Researcher: The target is a bacterial nucleotidyltransferase domain-containing protein: MDIESIKNIVAQWADSEPLVTKAYIFGSRARGDYRKDSDLDVAIEIEMEPGDESKLATWLCEKQGLEESLSRLIPYDLQLEYLNGDETPNVLSGVERESRPGKTGQWHK

The starting binder is a nanobody, numbered sequentially along its chain: DVQLQASGGGSVQAGGSLRLSCVASQNLSSFANIGWYRQVPGSQRERVALIPGSFIYYAGSVEGRFTISRDNAKNSIYLQMNNLKPEDSAVYYCRARLLQEYWGQGTQVTVSS

In silico complex, binder last:
Amino acid sequence: MDIESIKNIVAQWADSEPLVTKAYIFGSRARGDYRKDSDLDVAIEIEMEPGDESKLATWLCEKQGLEESLSRLIPYDLQLEYLNGDETPNVLSGVERESRPGKTGQWHK
Amino acid sequence: DVQLQASGGGSVQAGGSLRLSCVASQNLSSFANIGWYRQVPGSQRERVALIPGSFIYYAGSVEGRFTISRDNAKNSIYLQMNNLKPEDSAVYYCRARLLQEYWGQGTQVTVSS
Repeated sequence: MDIESIKNIVAQWADSEPLVTKAYIFGSRARGDYRKDSDLDVAIEIEMEPGDESKLATWLCEKQGLEESLSRLIPYDLQLEYLNGDETPNVLSGVERESRPGKTGQWHK
Repeated sequence: DVQLQASGGGSVQAGGSLRLSCVASQNLSSFANIGWYRQVPGSQRERVALIPGSFIYYAGSVEGRFTISRDNAKNSIYLQMNNLKPEDSAVYYCRARLLQEYWGQGTQVTVSS
């Protein structure tokens, strides 16, 4: 499956998920240096569910459902990561290095 | 499709207890999560308690007073609500997540001071 097809799947998935506000493809598949069996790395920003104490709480409550709904759409192992600015510095660094605004793998609502 | 039926609401004095039940149309193990939300008319619906696999979430406003539990044999979850307060008055909905979310009809809880 080529990167453009993956981008379309992730974009449609993110649009179908009310909590997801932004999605980024990063890692080897975004760079183009992946192996056939490489994971798909996706980072997401989310809204906080009303009644939750933080976005992290919402992520921990919803991550399994989000992972399952996206995993069923792709033929690769999924690495779905939570992105919340400087609170997630490793994920932020990976996204900034390997994703660019208006380029590959980025989706906004 | 997934069907959820909530019951057990009613009227109670402050300090009282109620136990809500939600019966699912399929095995509880098939859901990524299942739990309880509540809504006062004119406000956003808010999460109260959730079972997302191996841990349990509670909203801070109910922690220590409410207990969520499950009975896999009956495809049911329960919300034991103790030391109820007037601000707990709301319609309580059960919600389950599979590939998408599913909602029950709701059950009214009214706590009088």

How does it sit?

Modeller: All structures and binding outcomes here are computed, and none is confirmed by measurement. The nanobody lies across a target helix and the loop before it. Its framework R47 forms salt bridges with target D52 and E62, while binder L50, P52 and Y57 gather around target C61. Binder N33 and R95 also engage target E62, and R97 in CDR3 reaches target E17.

Researcher: Does A59→L improve, impair or maintain binding?

Modeller: It is predicted to impair it. In CDR2, alanine grazes target G51 and E53, and leucine grazes only G51. Framework packing against target E49 and P50 is also reduced, suggesting that the branched side chain unsettles the fit along this loop.

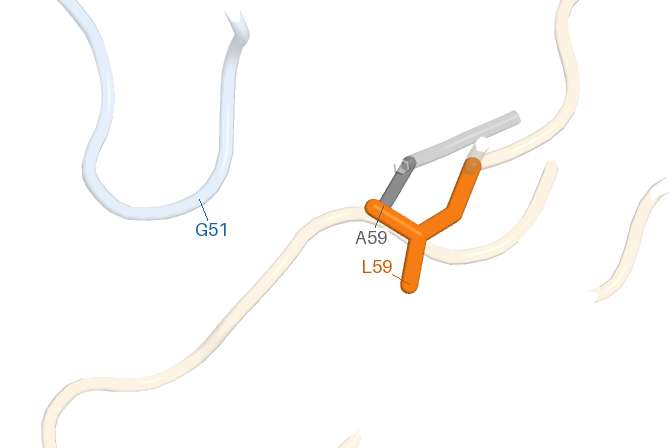
A59→L beside target G51, with the old side chain gray, the new one orange and the target blue. In every panel, a dashed line is a polar contact in that particular model; a bond that most other predictions lack is treated as absent in the text.

Researcher: What verdict would you give Y57→L?

Modeller: Very unfavourable; predicted binding falls sharply. This CDR2 tyrosine hydrogen-bonds to target D52 and the G51 backbone, and rests against D52 and C61. Leucine has neither ring nor hydroxyl, which may matter in this design, but the variant has no reliable pose to inspect.

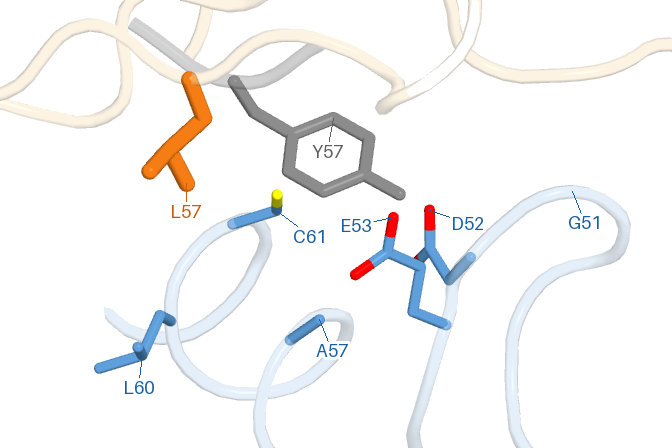
Y57→L among target G51, D52, E53 and C61.

Researcher: Would N33→T/L99→G disrupt binding?

Modeller: Yes, modelled binding weakens. N33 in CDR1 hydrogen-bonds to target E62 and the C61 backbone, whereas threonine only brushes C61. In CDR3, glycine gives up leucine's packing against target R72. Binder G53 gains a backbone hydrogen bond to target Q64, but some framework packing goes. Either change could be responsible.

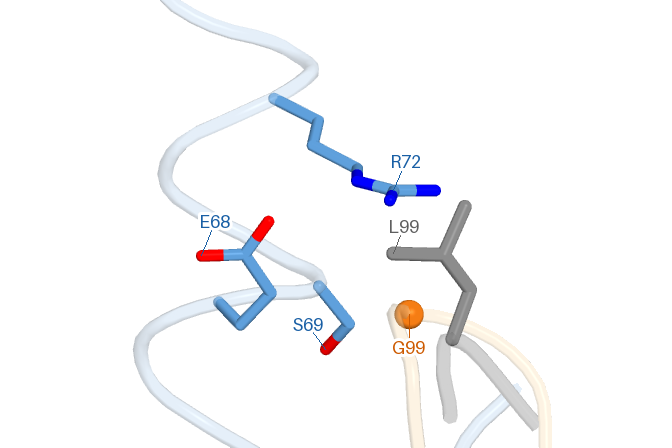
L99→G near target E68, S69 and R72.

Researcher: What is your estimate for N33→K/L99→K?

Modeller: Binding is expected to suffer badly, and no dependable pose emerges. Lysine may be too long to reproduce N33's hydrogen bonds, and at binder position 99 it would bring a positive charge near target R72. The two effects cannot be separated.

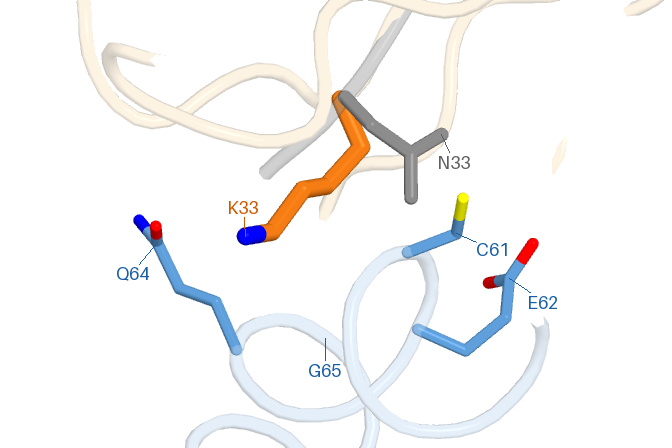
N33→K laid onto the earlier pose, near target C61, E62, Q64 and G65.

Researcher: And your verdict on L50→K/L99→N?

Modeller: Strongly unfavourable in the prediction. The leucines pack against target C61 and R72, respectively, and the variant cannot be placed with confidence. Burying a charge beside C61 is one plausible cost, and losing leucine's contact with R72 is another.

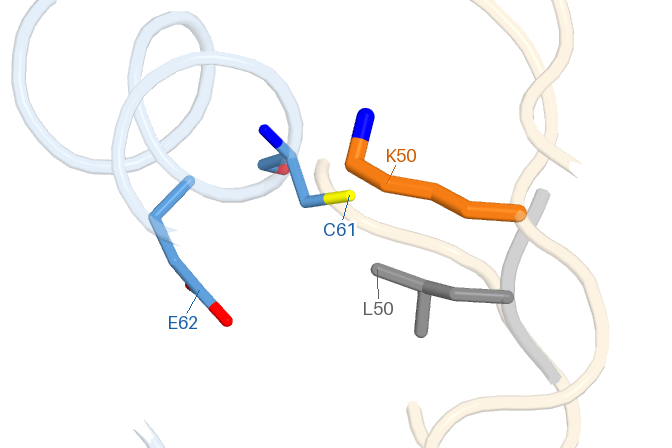
L50→K beside target C61 and E62.

Researcher: Would Y57→N/R97→H disrupt binding?

Modeller: Yes, the predicted loss is large. Binder R97 forms a salt bridge with target E17 and hydrogen-bonds to S69 and the G65 backbone. Histidine is shorter and mostly neutral, while asparagine lacks tyrosine's reach toward the target loop. The pose is uncertain, but both contact patches may suffer.

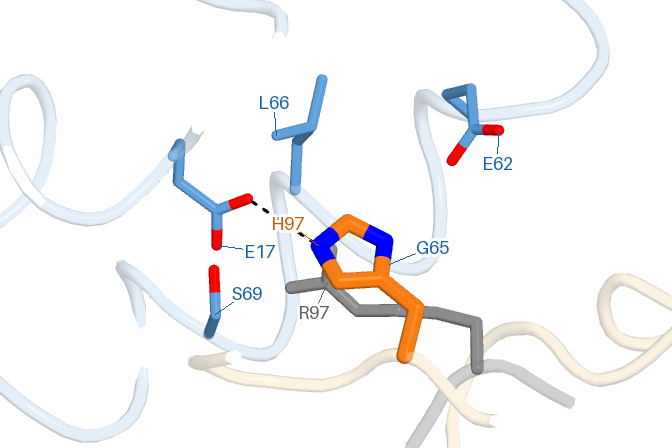
R97→H among target E17, E62, G65 and S69.

Researcher: How do you estimate R97→L affects binding?

Modeller: It is predicted to impair it severely, leaving no trustworthy pose. This change isolates binder position 97. Leucine's side chain can form neither a salt bridge nor hydrogen bonds, so I infer that the polar patch around target E17 and S69 suits arginine's long, charged side chain.

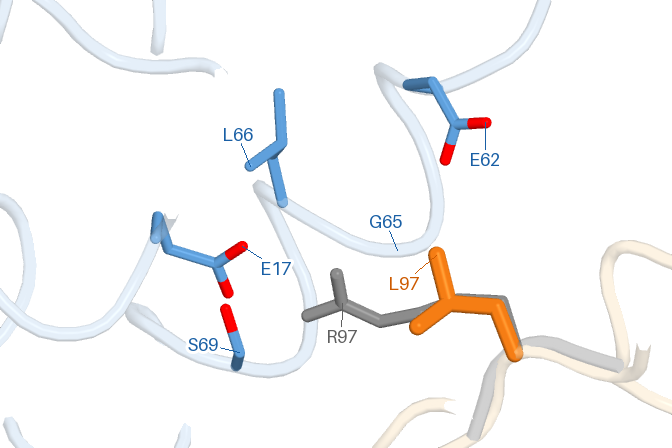
R97→L laid onto the earlier pose, near target E17, G65 and S69.

Researcher: How would you judge A32→L/R97→H?

Modeller: Unfavourable; computed binding drops steeply, with no clear placement. A32 in CDR1 sits against target Q64, where leucine might be crowded. Losing the arginine could be enough to explain the result, though, so this says little about binder position 32.

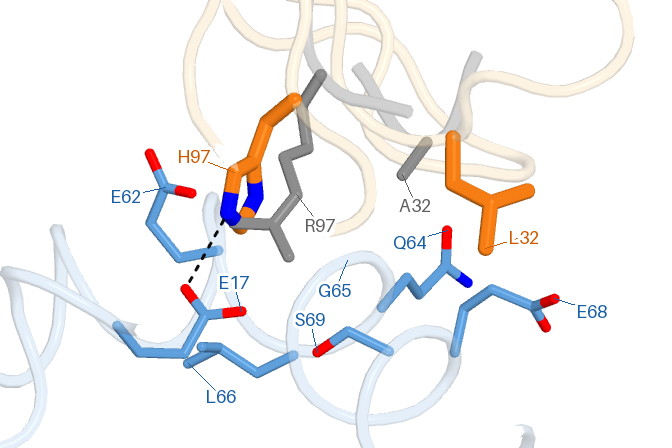
A32→L/R97→H with target E17, Q64, G65 and S69.

Researcher: Would A59→N disrupt binding?

Modeller: No, it enhances predicted binding and is carried forward in the best design so far. Where alanine only grazes the loop, asparagine packs against target G51 and hydrogen-bonds to its backbone. The similarly sized leucine does worse here, so the benefit probably comes from the polar amide.

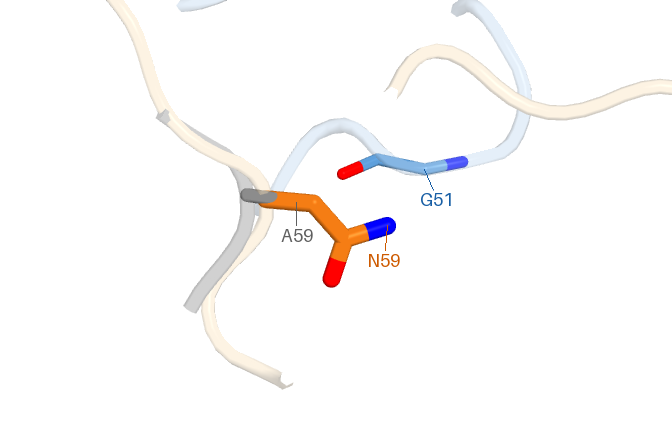
A59→N beside target G51.

Researcher: With N59 in place, does F55→W improve, impair or maintain binding?

Modeller: It is expected to impair it greatly. F55 in CDR2 lies against target L60. Tryptophan keeps the aromatic character, but its larger ring system may not fit there. Without a reliable pose, crowding remains an inference.

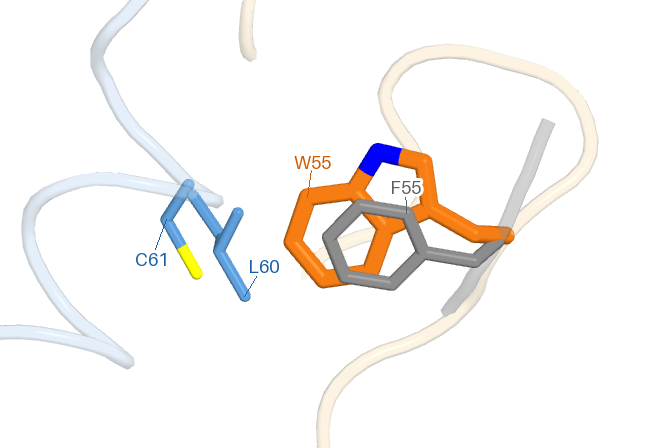
F55→W laid onto the earlier pose, beside target L60 and C61.

Researcher: What is the verdict on P52→M/F55→Y?

Modeller: Unfavourable; modelled binding is far weaker. In CDR2, methionine keeps proline's contact with target C61, but tyrosine makes no lasting contact in place of phenylalanine's with L60. Binder N33 also loses its hydrogen bond to target E62, so the pair seems to disturb its neighbours too.

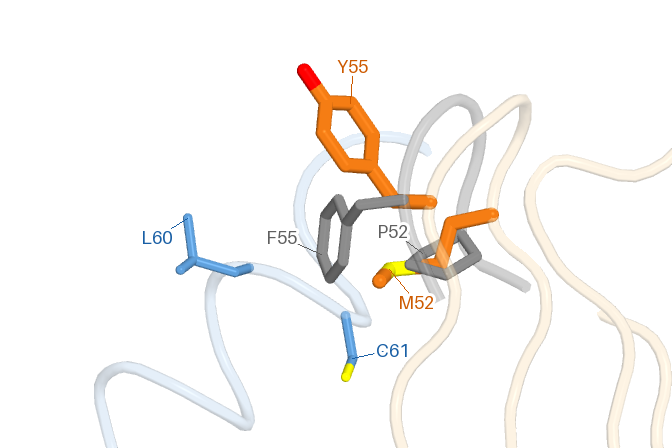
P52→M/F55→Y beside target L60 and C61.

Researcher: Would A32→P/Y57→L disrupt binding?

Modeller: Yes, heavily, according to the prediction, and the pose is unresolved. In the best design so far, Y57 hydrogen-bonds to the backbones of target G51 and E53, which leucine's side chain cannot do. Proline might also distort CDR1 near target Q64, but its share is unknown.

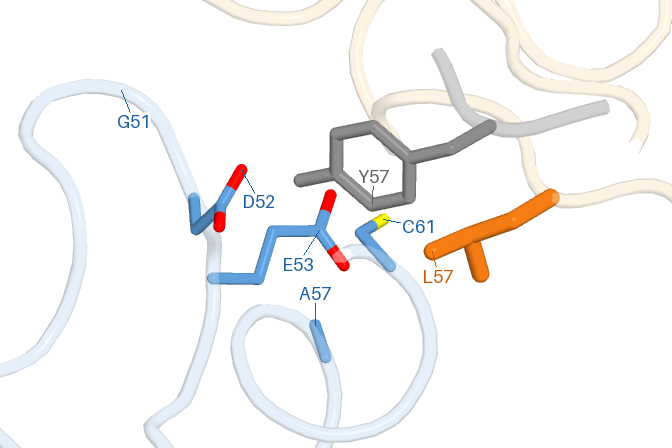
Y57→L near target G51, D52, E53 and C61.

Researcher: What do you estimate for F55→M?

Modeller: It likely maintains binding, with about the same computed result, so F55 stays. Methionine has no persistent target contact, whereas phenylalanine touches target L60. That contact may contribute little, in which case its loss alone would not explain the other results at this position.

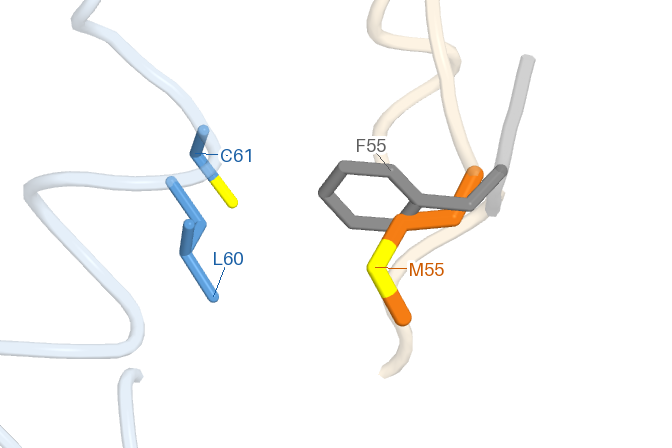
F55→M beside target L60 and C61.

Researcher: What verdict does Y57→S get?

Modeller: Very unfavourable; predicted binding plunges, and no convincing pose remains. Serine keeps a hydroxyl but holds it much closer to the backbone. This design appears to depend on tyrosine's reach to target G51 and E53, or on its packing against D52 and C61.

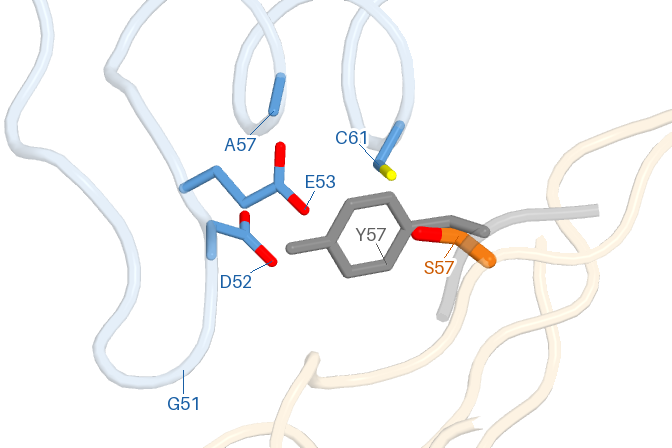
Y57→S among target G51, D52, E53 and C61.

Researcher: Would Y57→L alone disrupt binding now that N59 is present?

Modeller: Yes, the modelled loss is again large, with no secure placement. Binder N59's hydrogen bond to target G51 apparently cannot make up for removing tyrosine's bonds to the same loop.

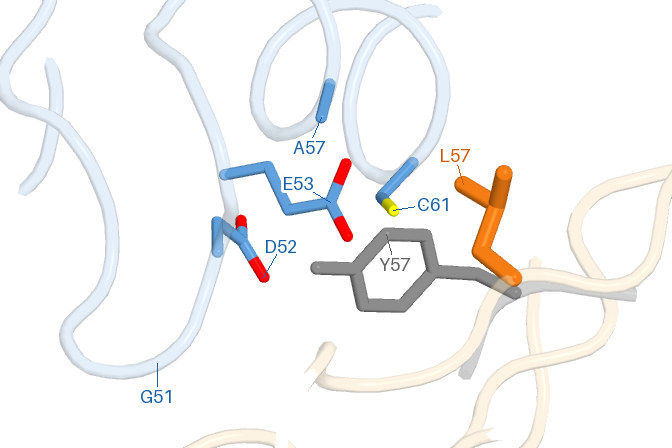
Y57→L with target G51, D52, E53 and C61.

Researcher: Does P52→G/L99→G improve, impair or maintain binding?

Modeller: It is predicted to impair it. The glycines give up packing against target C61 and R72, and may loosen both binder loops. Binder Y57 gains contact with target A57, and R97 a salt bridge to target E62. However, R97 loses its hydrogen bonds to target G65 and S69, as does N33 its bond to E62.

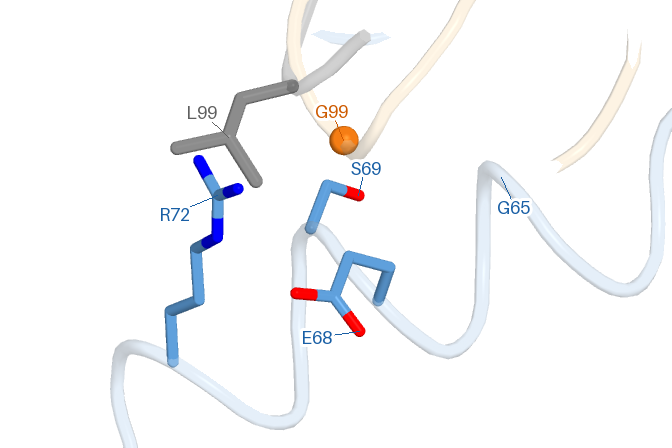
L99→G near target G65, E68, S69 and R72.

Researcher: How would you judge F55→L/N59→D?

Modeller: Strongly unfavourable for computed binding, with no dependable pose. Leucine removes the ring beside target L60. Aspartate cannot donate a side-chain hydrogen bond to target G51 as asparagine can, and it brings negative charge near target D52 and E53. Repulsion is plausible, though this step does not isolate it.

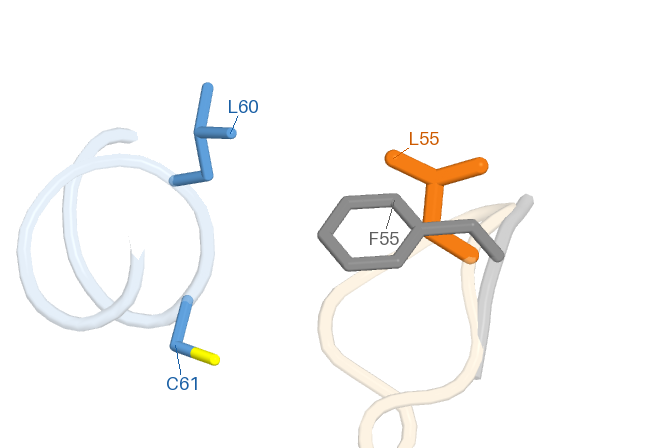
F55→L laid onto the earlier pose, beside target L60 and C61.

Researcher: Would P52→S/L99→Y disrupt binding?

Modeller: No, predicted binding improves, and both changes join N59 in the best design so far. Tyrosine lies across target E68, S69 and R72, where leucine packs only against R72. Serine merely skims target L60, C61 and Q64. Binder Y57 gains packing with target A57 and R97 a salt bridge to target E62, while R47 loses its packing with target D52. The broad ring may suit this stretch of helix, but the credit belongs to the pair.

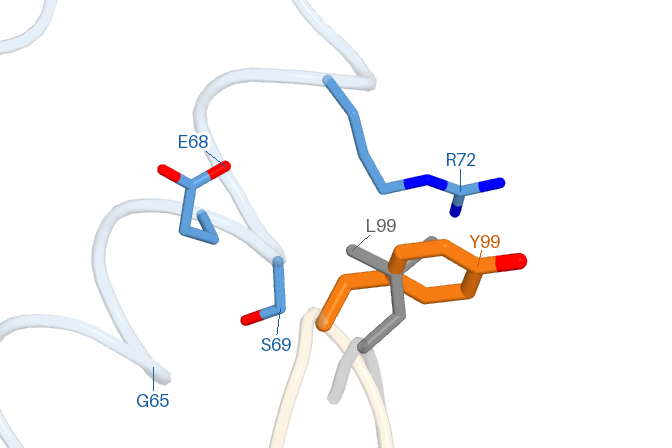
L99→Y beside target G65, E68, S69 and R72.

Researcher: From that design, what do you estimate for Y57→S/L98→R?

Modeller: It is predicted to improve binding, and both changes are kept. Serine gives up tyrosine's hydrogen bonds and only brushes target D52 and C61. In CDR3, arginine grazes target G65 and E68, as leucine does. Binder R47 regains its packing with target D52, while N59 loses its hydrogen bond to target G51.

These contacts do not explain the gain. Arginine may complement the acidic surface, and the changes at binder positions 52 and 99 may reduce reliance on Y57. Given the earlier result for Y57→S alone, its effect seems to depend on the surrounding sequence.

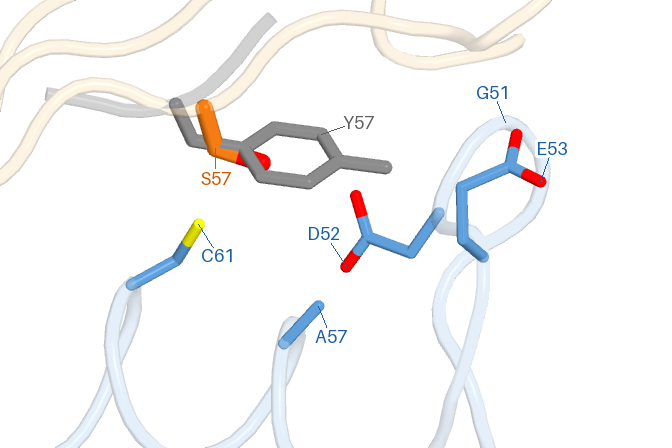
Y57→S near target G51, D52, E53, A57 and C61.

Researcher: Which design comes out best overall?

Modeller: The one carrying P52→S/Y57→S/A59→N/L98→R/L99→Y: DVQLQASGGGSVQAGGSLRLSCVASQNLSSFANIGWYRQVPGSQRERVALISGSFISYNGSVEGRFTISRDNAKNSIYLQMNNLKPEDSAVYYCRARRYQEYWGQGTQVTVSS

It is predicted to bind far better than the starting design, and its interface is modelled with confidence.

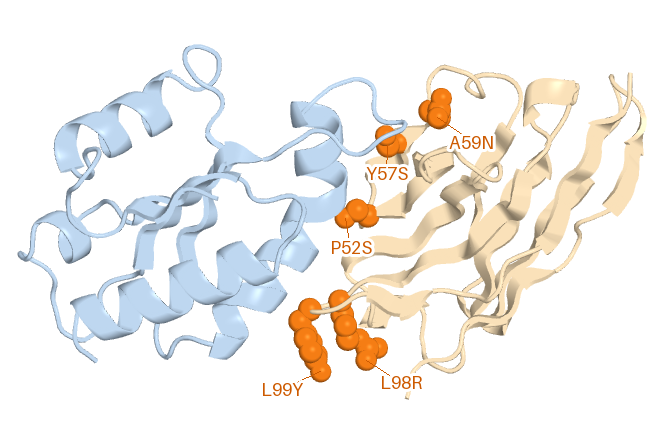
The whole final complex, with the target pale blue, the binder pale orange and the side chains that differ from the start as orange spheres.

Researcher: What does this target want from a binder?

Modeller: The predictions favor positive side chains facing its acidic residues: binder R47 at target D52 and E62, R95 at E62, and R97 at E17 and E62. Of these, only R97 is probed by a change. Around target C61, they favor keeping binder N33's hydrogen-bonding amide and the hydrophobic L50, with phenylalanine or methionine at 55 and a small A32 beside target Q64. The support for positions 32, 33 and 50 comes from contacts and paired changes.

At the edges, they favor binder asparagine at 59 against target G51, and tyrosine at 99 along the helix, together with serine at 52. Binder position 57 prefers tyrosine in the earlier designs, and serine is favored only in the company of S52, R98 and Y99.

The changes to avoid are leucine at binder positions 57, 59 or 97 and tryptophan at 55. With less certainty, because they come in pairs, the predictions also count against lysine at 33, 50 or 99, glycine at 52 or 99, and aspartate at 59 beside the target's acidic loop.